The binder covers a patch of a Moraxella DUF3168 domain-containing protein made of a helix near the N-terminus, two neighbouring strand segments and an exposed loop. Each outcome below reflects how a computer prediction sees the interface, and neither the structures nor the outcomes come from experiments.

Target sequence: MNLGQQLYPILSPLVGGRVFPMQRWEGADSANPYIIYSKVSSIPDNTMDGFSGHEYVRVQIDIYHEDYDELDALAIQVIDAISTGIPLSEFLNRQELPDDDTGLYRQSMDWQLWTST

Starting binder sequence: SEREVRRLFYEEQEPVNLLTRLMNAGVESRAVDAAWDIIHENGPRASYEEMAQALEDVIRSVDERQRRNPEVREALAEIESNLAALRAVIAALQ

Co-folded model of the target and the binder:
Amino acid sequence: MNLGQQLYPILSPLVGGRVFPMQRWEGADSANPYIIYSKVSSIPDNTMDGFSGHEYVRVQIDIYHEDYDELDALAIQVIDAISTGIPLSEFLNRQELPDDDTGLYRQSMDWQLWTST
Amino acid sequence: SEREVRRLFYEEQEPVNLLTRLMNAGVESRAVDAAWDIIHENGPRASYEEMAQALEDVIRSVDERQRRNPEVREALAEIESNLAALRAVIAALQ
């Protein structure tokens, strides 16, 4: 399973299907909350027998919500969903970010995942 | 209509949900992976023609043994419906 195939099914139920790569699509469901995931970097998992077919992927996950307390609750649900749903997942950090023009509250998380290509 | 195609593909992400249902039912193929990349990862950057071809390839990739699973048959029927709506829009734009 590649990155999106791993993330979309486990995150989609938390946000009414509003999970997107990189940015919310033009014409997408404009409701909130929503989640953005971004592949920051990847390193191939190379073995003595060659490329394993997997990569160590650094992923940024941004969550957006109209309500500050509900955003924090959502962040905890996201952490639980990824930690239990994706083998070898590693939660690295999270932080609250200032509103960037959306008028919404935002948290950004960093993860390292082991995913197939 | 194009409005309905955009609702299905971009608002509801129905094709992505259907591909997920196929994968959960044990359908693994290069066509499913390619369709995922085209429809979800590229999103609106993919042309209607690219999305239609990707869905057609998924349908063709599923063999008769897999089709004995009713969950697979149901997902494929809905994929065929999405493809038909998409093809109608492509024809209207020519």

The target's helix presents Gly4, Gln5, Tyr8 and Pro9, its strands Pro21 and Tyr37, and its loop Trp25 through Asp29. The binder meets them with its first three helices and the connecting loops. Mutations are always in the binder, and each candidate is compared with the working design, the best so far, which is initially the starting sequence.

What does Val16→Thr, in helix 2, do to the starting design?

Result: It is predicted to destabilize the complex greatly. Val16 rests against target Tyr8, whereas the candidate has no reliable placement on the target. Threonine is similar in shape but swaps a methyl for a hydroxyl, which may be costly beside an aromatic ring, at least in this sequence.

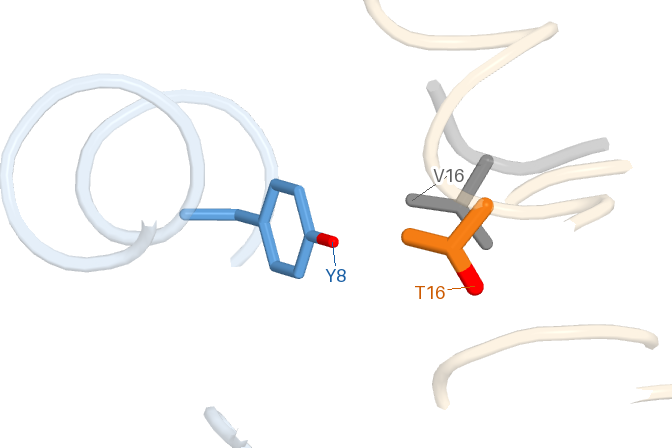
Val16→Thr beside target Tyr8, with the old side chain gray, the new one orange and target residues blue. Throughout, dashed lines are the polar contacts of just the one model drawn; the text counts only contacts that most of the models share.

How does Gln13→Met + Asp33→Lys fare?

Result: This candidate is expected to be a much weaker binder, and its docking is uncertain. Gln13, in the loop after helix 1, hydrogen-bonds to the backbone of target Gly17 and Val19, while Asp33 in helix 3 bonds to target Gln5. Methionine cannot replace glutamine's amide, and lysine reverses aspartate's charge, so either could be responsible.

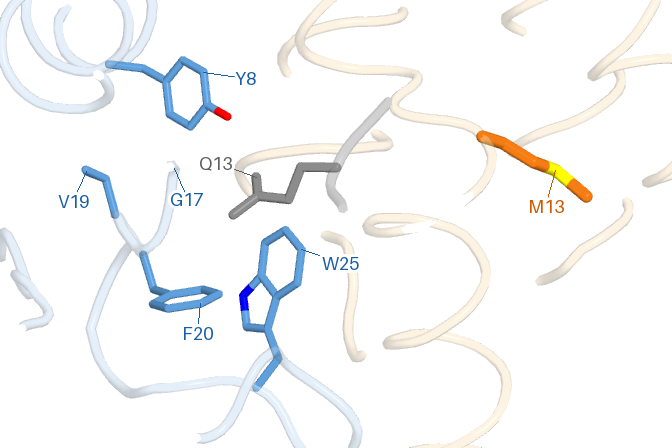
Gln13→Met, overlaid on the earlier design's pose, with target Tyr8, Gly17, Val19 and Trp25.

What follows from His40→Phe in helix 3?

Result: Predicted affinity is essentially unchanged, and histidine stays. Phenylalanine keeps the packing against target Tyr8, Pro21 and Trp25 and adds Val19, but only touches target Tyr37, where histidine made a hydrogen bond. Binder Gln13 also loses its hold on target Tyr8 and Val19. Extra nonpolar contact plausibly offsets these losses.

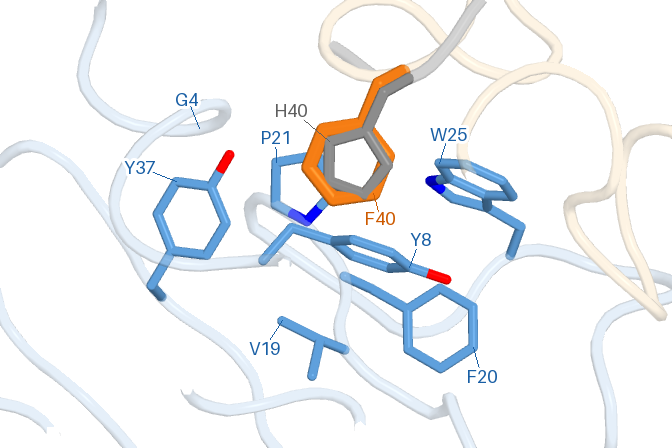
His40→Phe among target Tyr8, Val19, Pro21, Trp25 and Tyr37.

What is the effect of Gly43→Ala + Gln66→His?

Result: The pair is expected to enhance affinity, and both mutations enter the working design. Gly43, in the loop after helix 3, only grazes target Trp25, while alanine's methyl sits against it. Binder Tyr10 trades packing on that tryptophan for a backbone hydrogen bond. Position 66, in helix 5, makes no lasting target contact either way, so alanine is the likelier contributor, though it is not tested alone.

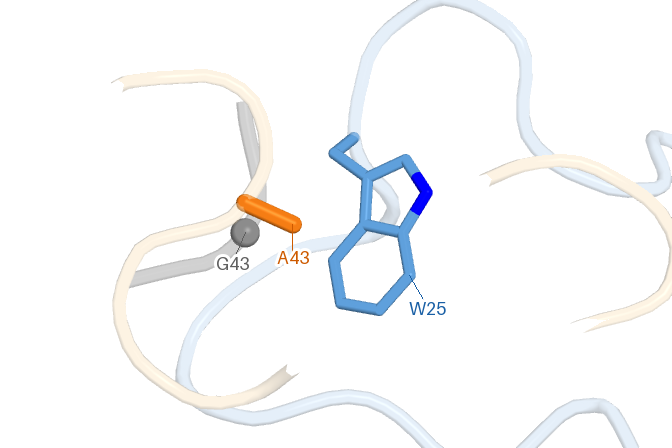
Gly43→Ala next to target Trp25.

How does the complex respond to Glu11→Ile + Glu41→Ile?

Result: A large destabilization is predicted. In helix 1, Ile11 keeps glutamate's contact with target Asp29 but loses Ala28. In helix 3, Ile41 still touches target Pro21 but cannot hydrogen-bond to target Tyr37. Binder His40 also leaves target Trp25. Lost polar bonding may matter, but the two mutations cannot be separated.

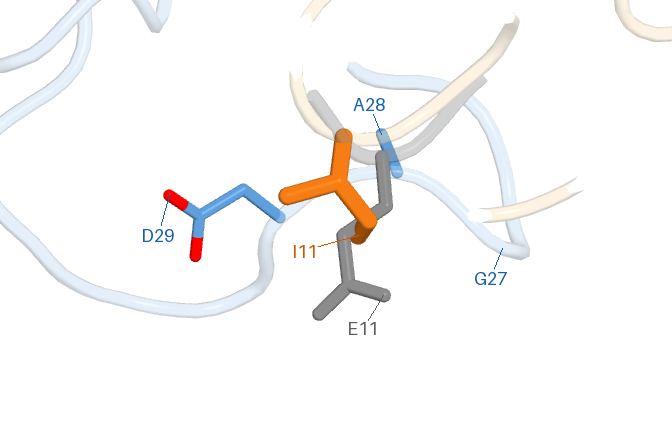
Glu11→Ile near target Gly27, Ala28 and Asp29.

What happens with Trp36→Phe in helix 3?

Result: A stronger binder is expected, and Phe36 joins the working design. Both rings lie against target Gly4, Gln5 and Tyr8. With phenylalanine, binder Asp33 gains packing on target Gln5 and Glu41 on target Tyr37, while a hydrogen bond to the target Val19 backbone passes from His40 to Gln13. The smaller ring may let helix 3 settle more snugly.

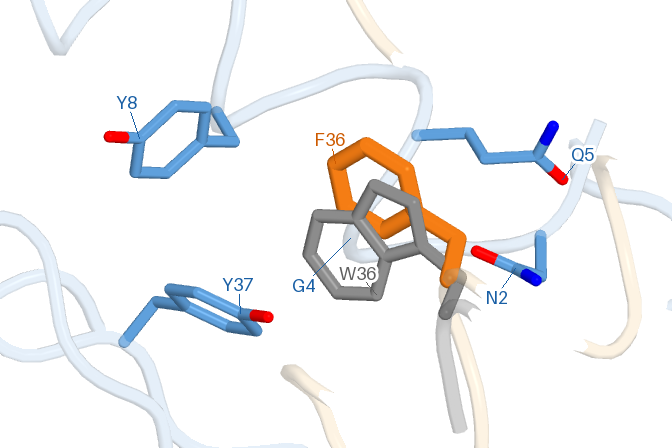
Trp36→Phe against target Gly4, Gln5 and Tyr8.

Where does Met23→Ala + Pro44→Leu lead?

Result: Together they are expected to reduce affinity sharply. Met23 in helix 2 covers target Met1 and Gln5, which alanine is too short to reach. In the loop, Leu44 keeps proline's contact with target Trp25 and adds target Gln23. Losing methionine's packing may outweigh that gain, although leucine could also disturb the loop.

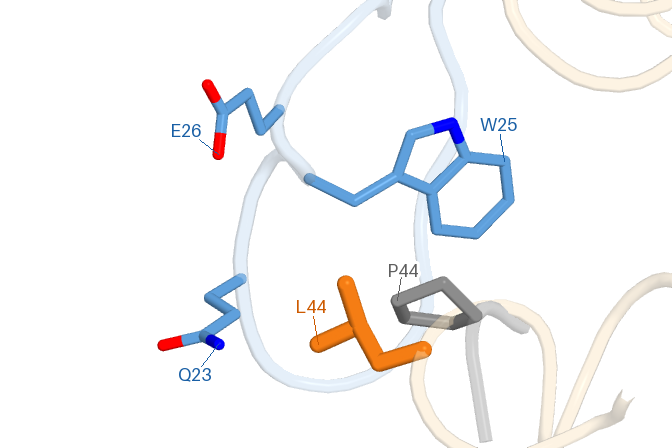
Pro44→Leu with target Gln23, Trp25 and Glu26.

What does Phe36→Tyr do?

Result: The complex is predicted to be far less stable. Tyrosine still meets target Gly4 and Gln5 but loses phenylalanine's contact with target Tyr8. Since the bulkier tryptophan keeps that contact, size alone is an unlikely cause. A hydroxyl at the ring's tip probably fits this site poorly.

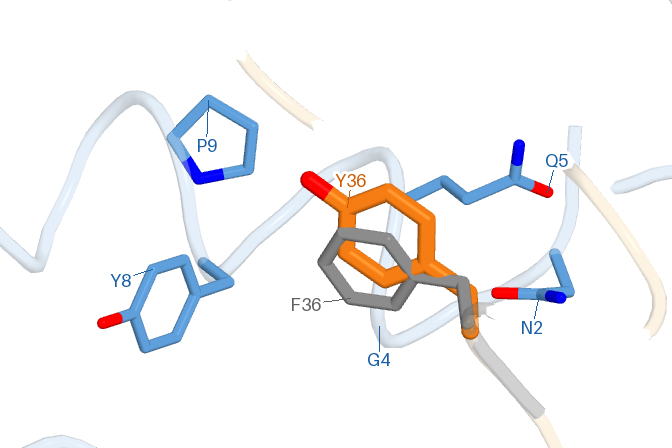
Phe36→Tyr with target Gly4, Gln5 and Tyr8.

How does Asp33→Lys + Glu41→Gln compare with the working design?

Result: Much weaker binding is expected, and no dependable binding mode emerges. Asp33 hydrogen-bonds to target Gln5, and Glu41 to target Tyr37 and the Gly4 backbone. The candidate removes both negative charges from this face of helix 3. Lys33 has now appeared in two unfavourable pairs, which casts suspicion on it without isolating it.

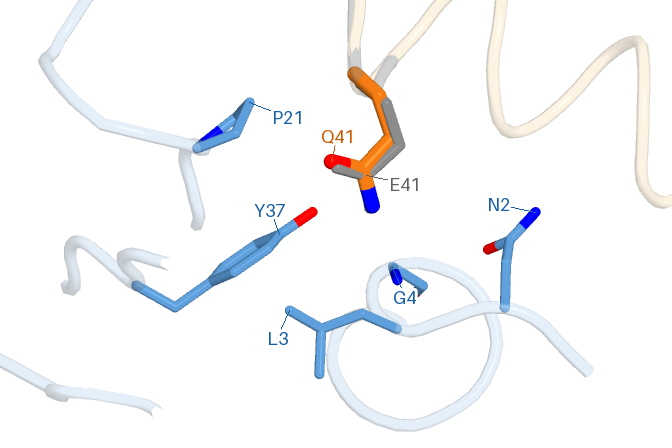
Glu41→Gln, placed on the earlier design's pose, near target Gly4, Pro21 and Tyr37.

What comes of Phe36→Asn?

Result: This mutation is predicted to destabilize the complex severely, leaving the binder's position unresolved. A short, polar amide presumably cannot replace the broad face that phenylalanine lays over target Gly4, Gln5 and Tyr8.

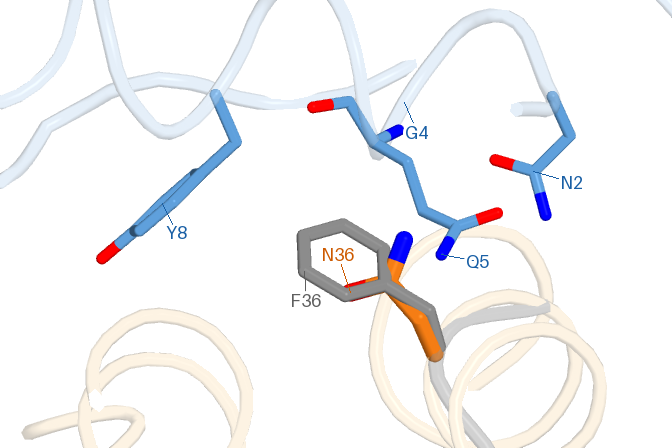
Phe36→Asn, superimposed on the earlier design's pose, with target Gly4, Gln5 and Tyr8.

What is the outcome of Tyr10→Leu + Glu41→Leu?

Result: Expected affinity falls steeply. In helix 1, Leu10 packs against target Trp25 but lacks the backbone hydrogen bond Tyr10 makes to it. Leu41 touches target Pro21 and gives up glutamate's bonds to target Gly4 and Tyr37. As with Ile41, binder His40 loses target Trp25, suggesting that a nonpolar residue at 41 is unsuitable, though Leu10 may share the blame.

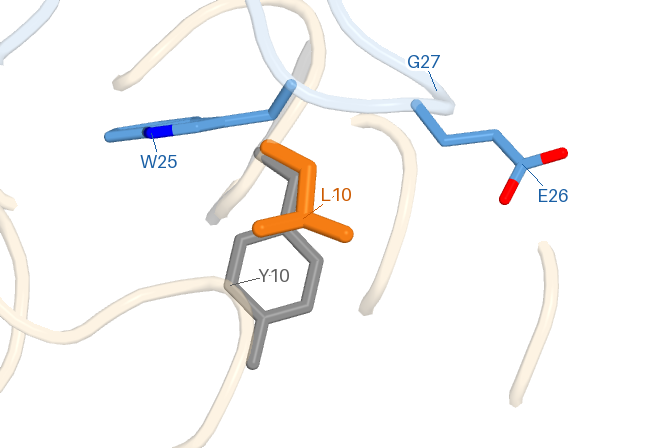
Tyr10→Leu beside target Trp25, Glu26 and Gly27.

What does Glu41→Asp do?

Result: It is expected to give a weaker binder. Aspartate keeps the charge and the hydrogen bond to target Tyr37, but loses the packing on that ring and the bond to the target Gly4 backbone. Being one methylene shorter, it apparently cannot span both partners.

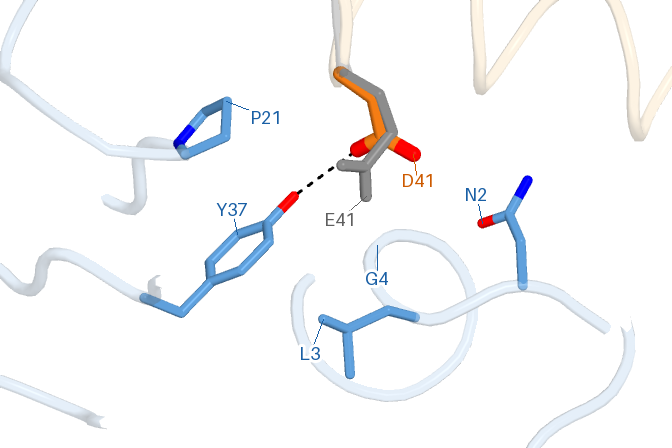
Glu41→Asp with target Gly4, Pro21 and Tyr37.

And Gln13→Asn?

Result: The prediction is a large loss of stability. Glutamine packs on target Tyr8 and Trp25 while bonding to the backbone of target Gly17 and Val19. Asparagine offers the same amide on a shorter arm and only brushes this site, so reach seems important. The backbone hydrogen bond between binder Glu11 and target Gly27 disappears too.

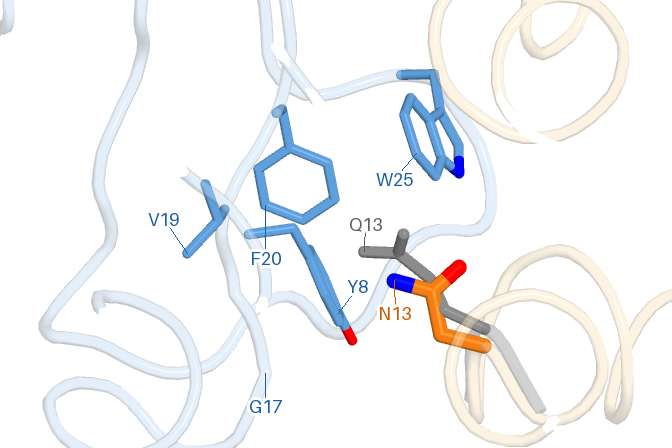
Gln13→Asn among target Tyr8, Gly17, Val19 and Trp25.

How does Glu11→Tyr + Ala43→Ser turn out?

Result: The candidate is expected to bind far more weakly. Tyr11 preserves the backbone bond to target Gly27 and the contact with Asp29, and adds Ala28. Ser43, like alanine, touches target Trp25. Binder His40 does lose that tryptophan, but the contacts otherwise do little to explain so large a drop.

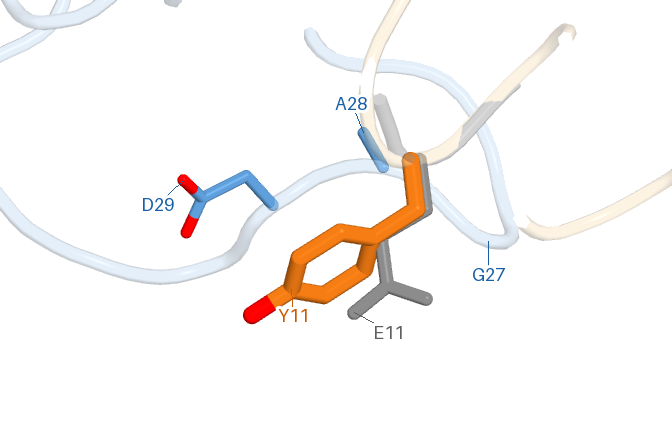
Glu11→Tyr alongside target Gly27, Ala28 and Asp29.

What about Glu11→Asp + Ile39→Tyr?

Result: These mutations are predicted to destabilize the complex heavily, and no trustworthy arrangement is found. Aspartate shortens the side chain that lies along target Asp29. Ile39 in helix 3 has no consistent target contact, so a tyrosine there might act by disturbing the binder's own packing. Their separate effects are unknown.

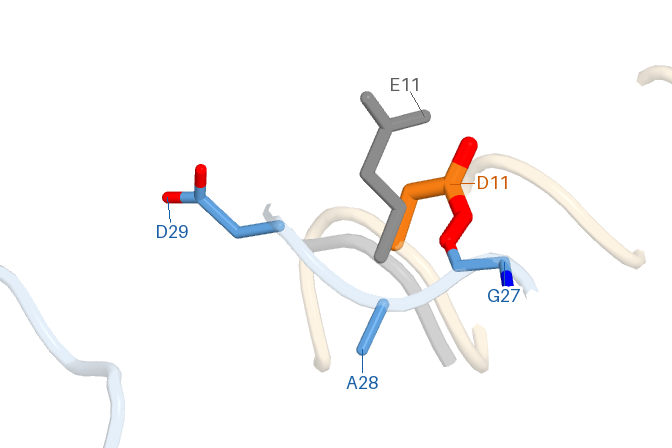
Glu11→Asp near target Gly27, Ala28 and Asp29.

What changes with Phe36→Arg?

Result: A far weaker binder is expected, with no well-defined docking. Arginine is large, but it is also flexible and charged. The surface formed by target Gly4, Gln5 and Tyr8 appears to prefer a compact, nonpolar ring.

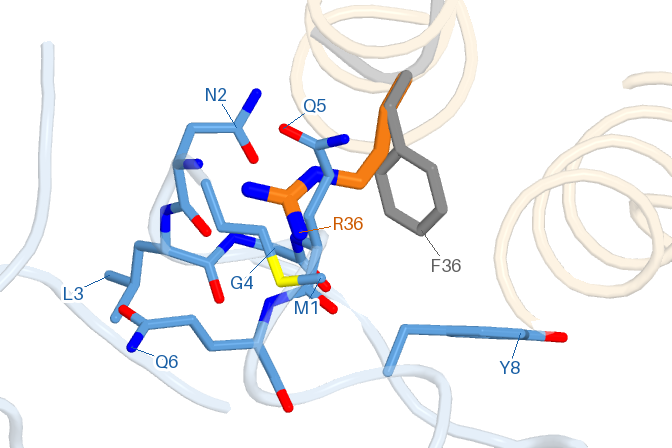
Phe36→Arg, laid over the earlier design's pose, with target Gly4, Gln5 and Tyr8.

What does Met23→Lys do in helix 2?

Result: It is expected to reduce affinity greatly. Lysine hardly reaches target Met1 and Gln5, both of which methionine packs against. Binder Asp33 also loses its packing on target Gln5, and His40 on target Trp25. A charged tip probably prefers water to this surface. Together with Ala23, this suggests that the position needs both length and nonpolar character.

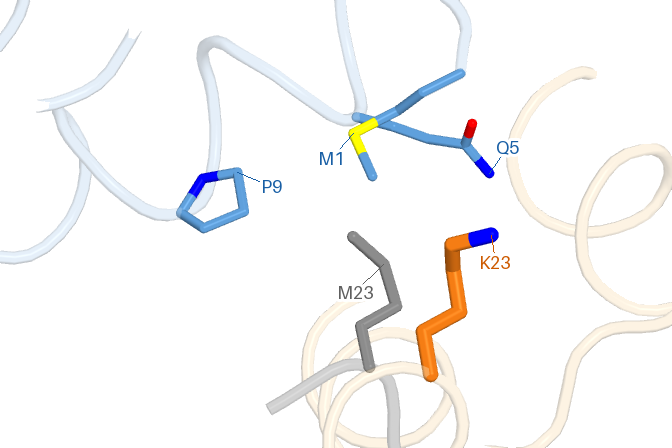
Met23→Lys with target Met1, Gln5 and Pro9.

What is the effect of Glu11→Val?

Result: The complex is predicted to be less stable. Valine still touches target Asp29, but the backbone bond to target Gly27 goes, as does the one from binder Tyr10 to target Trp25. Valine's branch near the main chain may shift the alignment these bonds need. The similarly branched Ile11 also comes with the loss of Tyr10's bond.

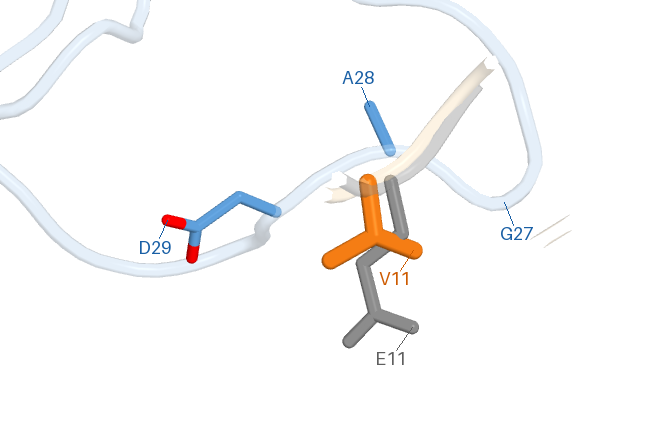
Glu11→Val by target Gly27, Ala28 and Asp29.

How does Val16→Thr + Pro44→Gly fare?

Result: The pair is predicted to stabilize the complex and becomes the working design. Thr16 packs on target Tyr8 as valine does, while Gly44 gives up proline's contact with target Trp25. Binder Glu11 gains target Ala28, and Gln13 loses its bond to target Val19. These contacts do not readily explain the gain. Thr16 is strongly unfavourable in the starting sequence, so its effect seems to depend on context, perhaps a more flexible loop or the mutations adopted since.

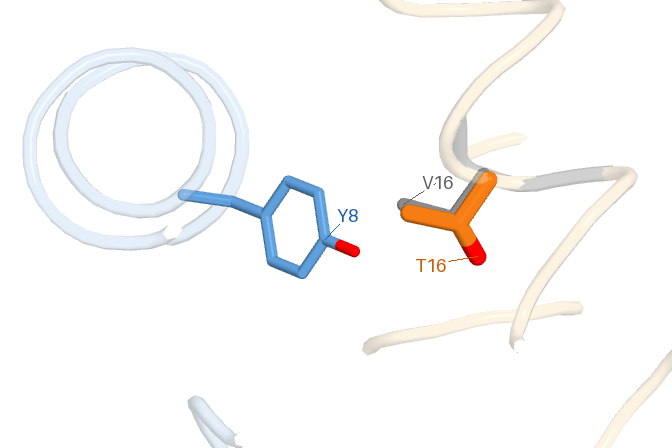
Val16→Thr against target Tyr8.

The best design overall carries Val16→Thr + Trp36→Phe + Gly43→Ala + Pro44→Gly + Gln66→His. It has a confidently modelled interface and is expected to be a much stronger binder than the starting design.

Final binder sequence: SEREVRRLFYEEQEPTNLLTRLMNAGVESRAVDAAFDIIHENAGRASYEEMAQALEDVIRSVDERHRRNPEVREALAEIESNLAALRAVIAALQ

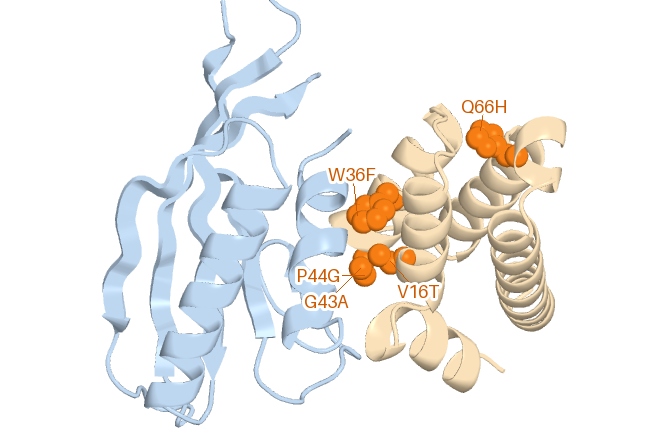
The whole final complex, with the target pale blue, the binder pale orange and side chains that differ from the start as orange spheres.

Along the target's helix, the predictions favor phenylalanine at binder position 36, over target Gly4, Gln5 and Tyr8. Tryptophan does less well, and tyrosine, asparagine and arginine far worse. They also favor a long, nonpolar methionine at 23 over lysine and, less certainly, Asp33 as a partner for target Gln5. Thr16 against target Tyr8 is favored only in combination with other mutations.

For polar contacts, the predictions favor full-length side chains: Gln13 to reach the target Gly17 backbone, and Glu41 to bridge target Gly4 and Tyr37. Shortening either is best avoided, and nonpolar replacements fare poorly in every pair tried.

Around target Trp25, the predictions favor a ring at binder position 40, either histidine or phenylalanine, and probably a small alanine at 43. They also favor keeping Tyr10 and Glu11, whose backbones bond to the target's loop, and avoiding a branched residue such as valine at 11.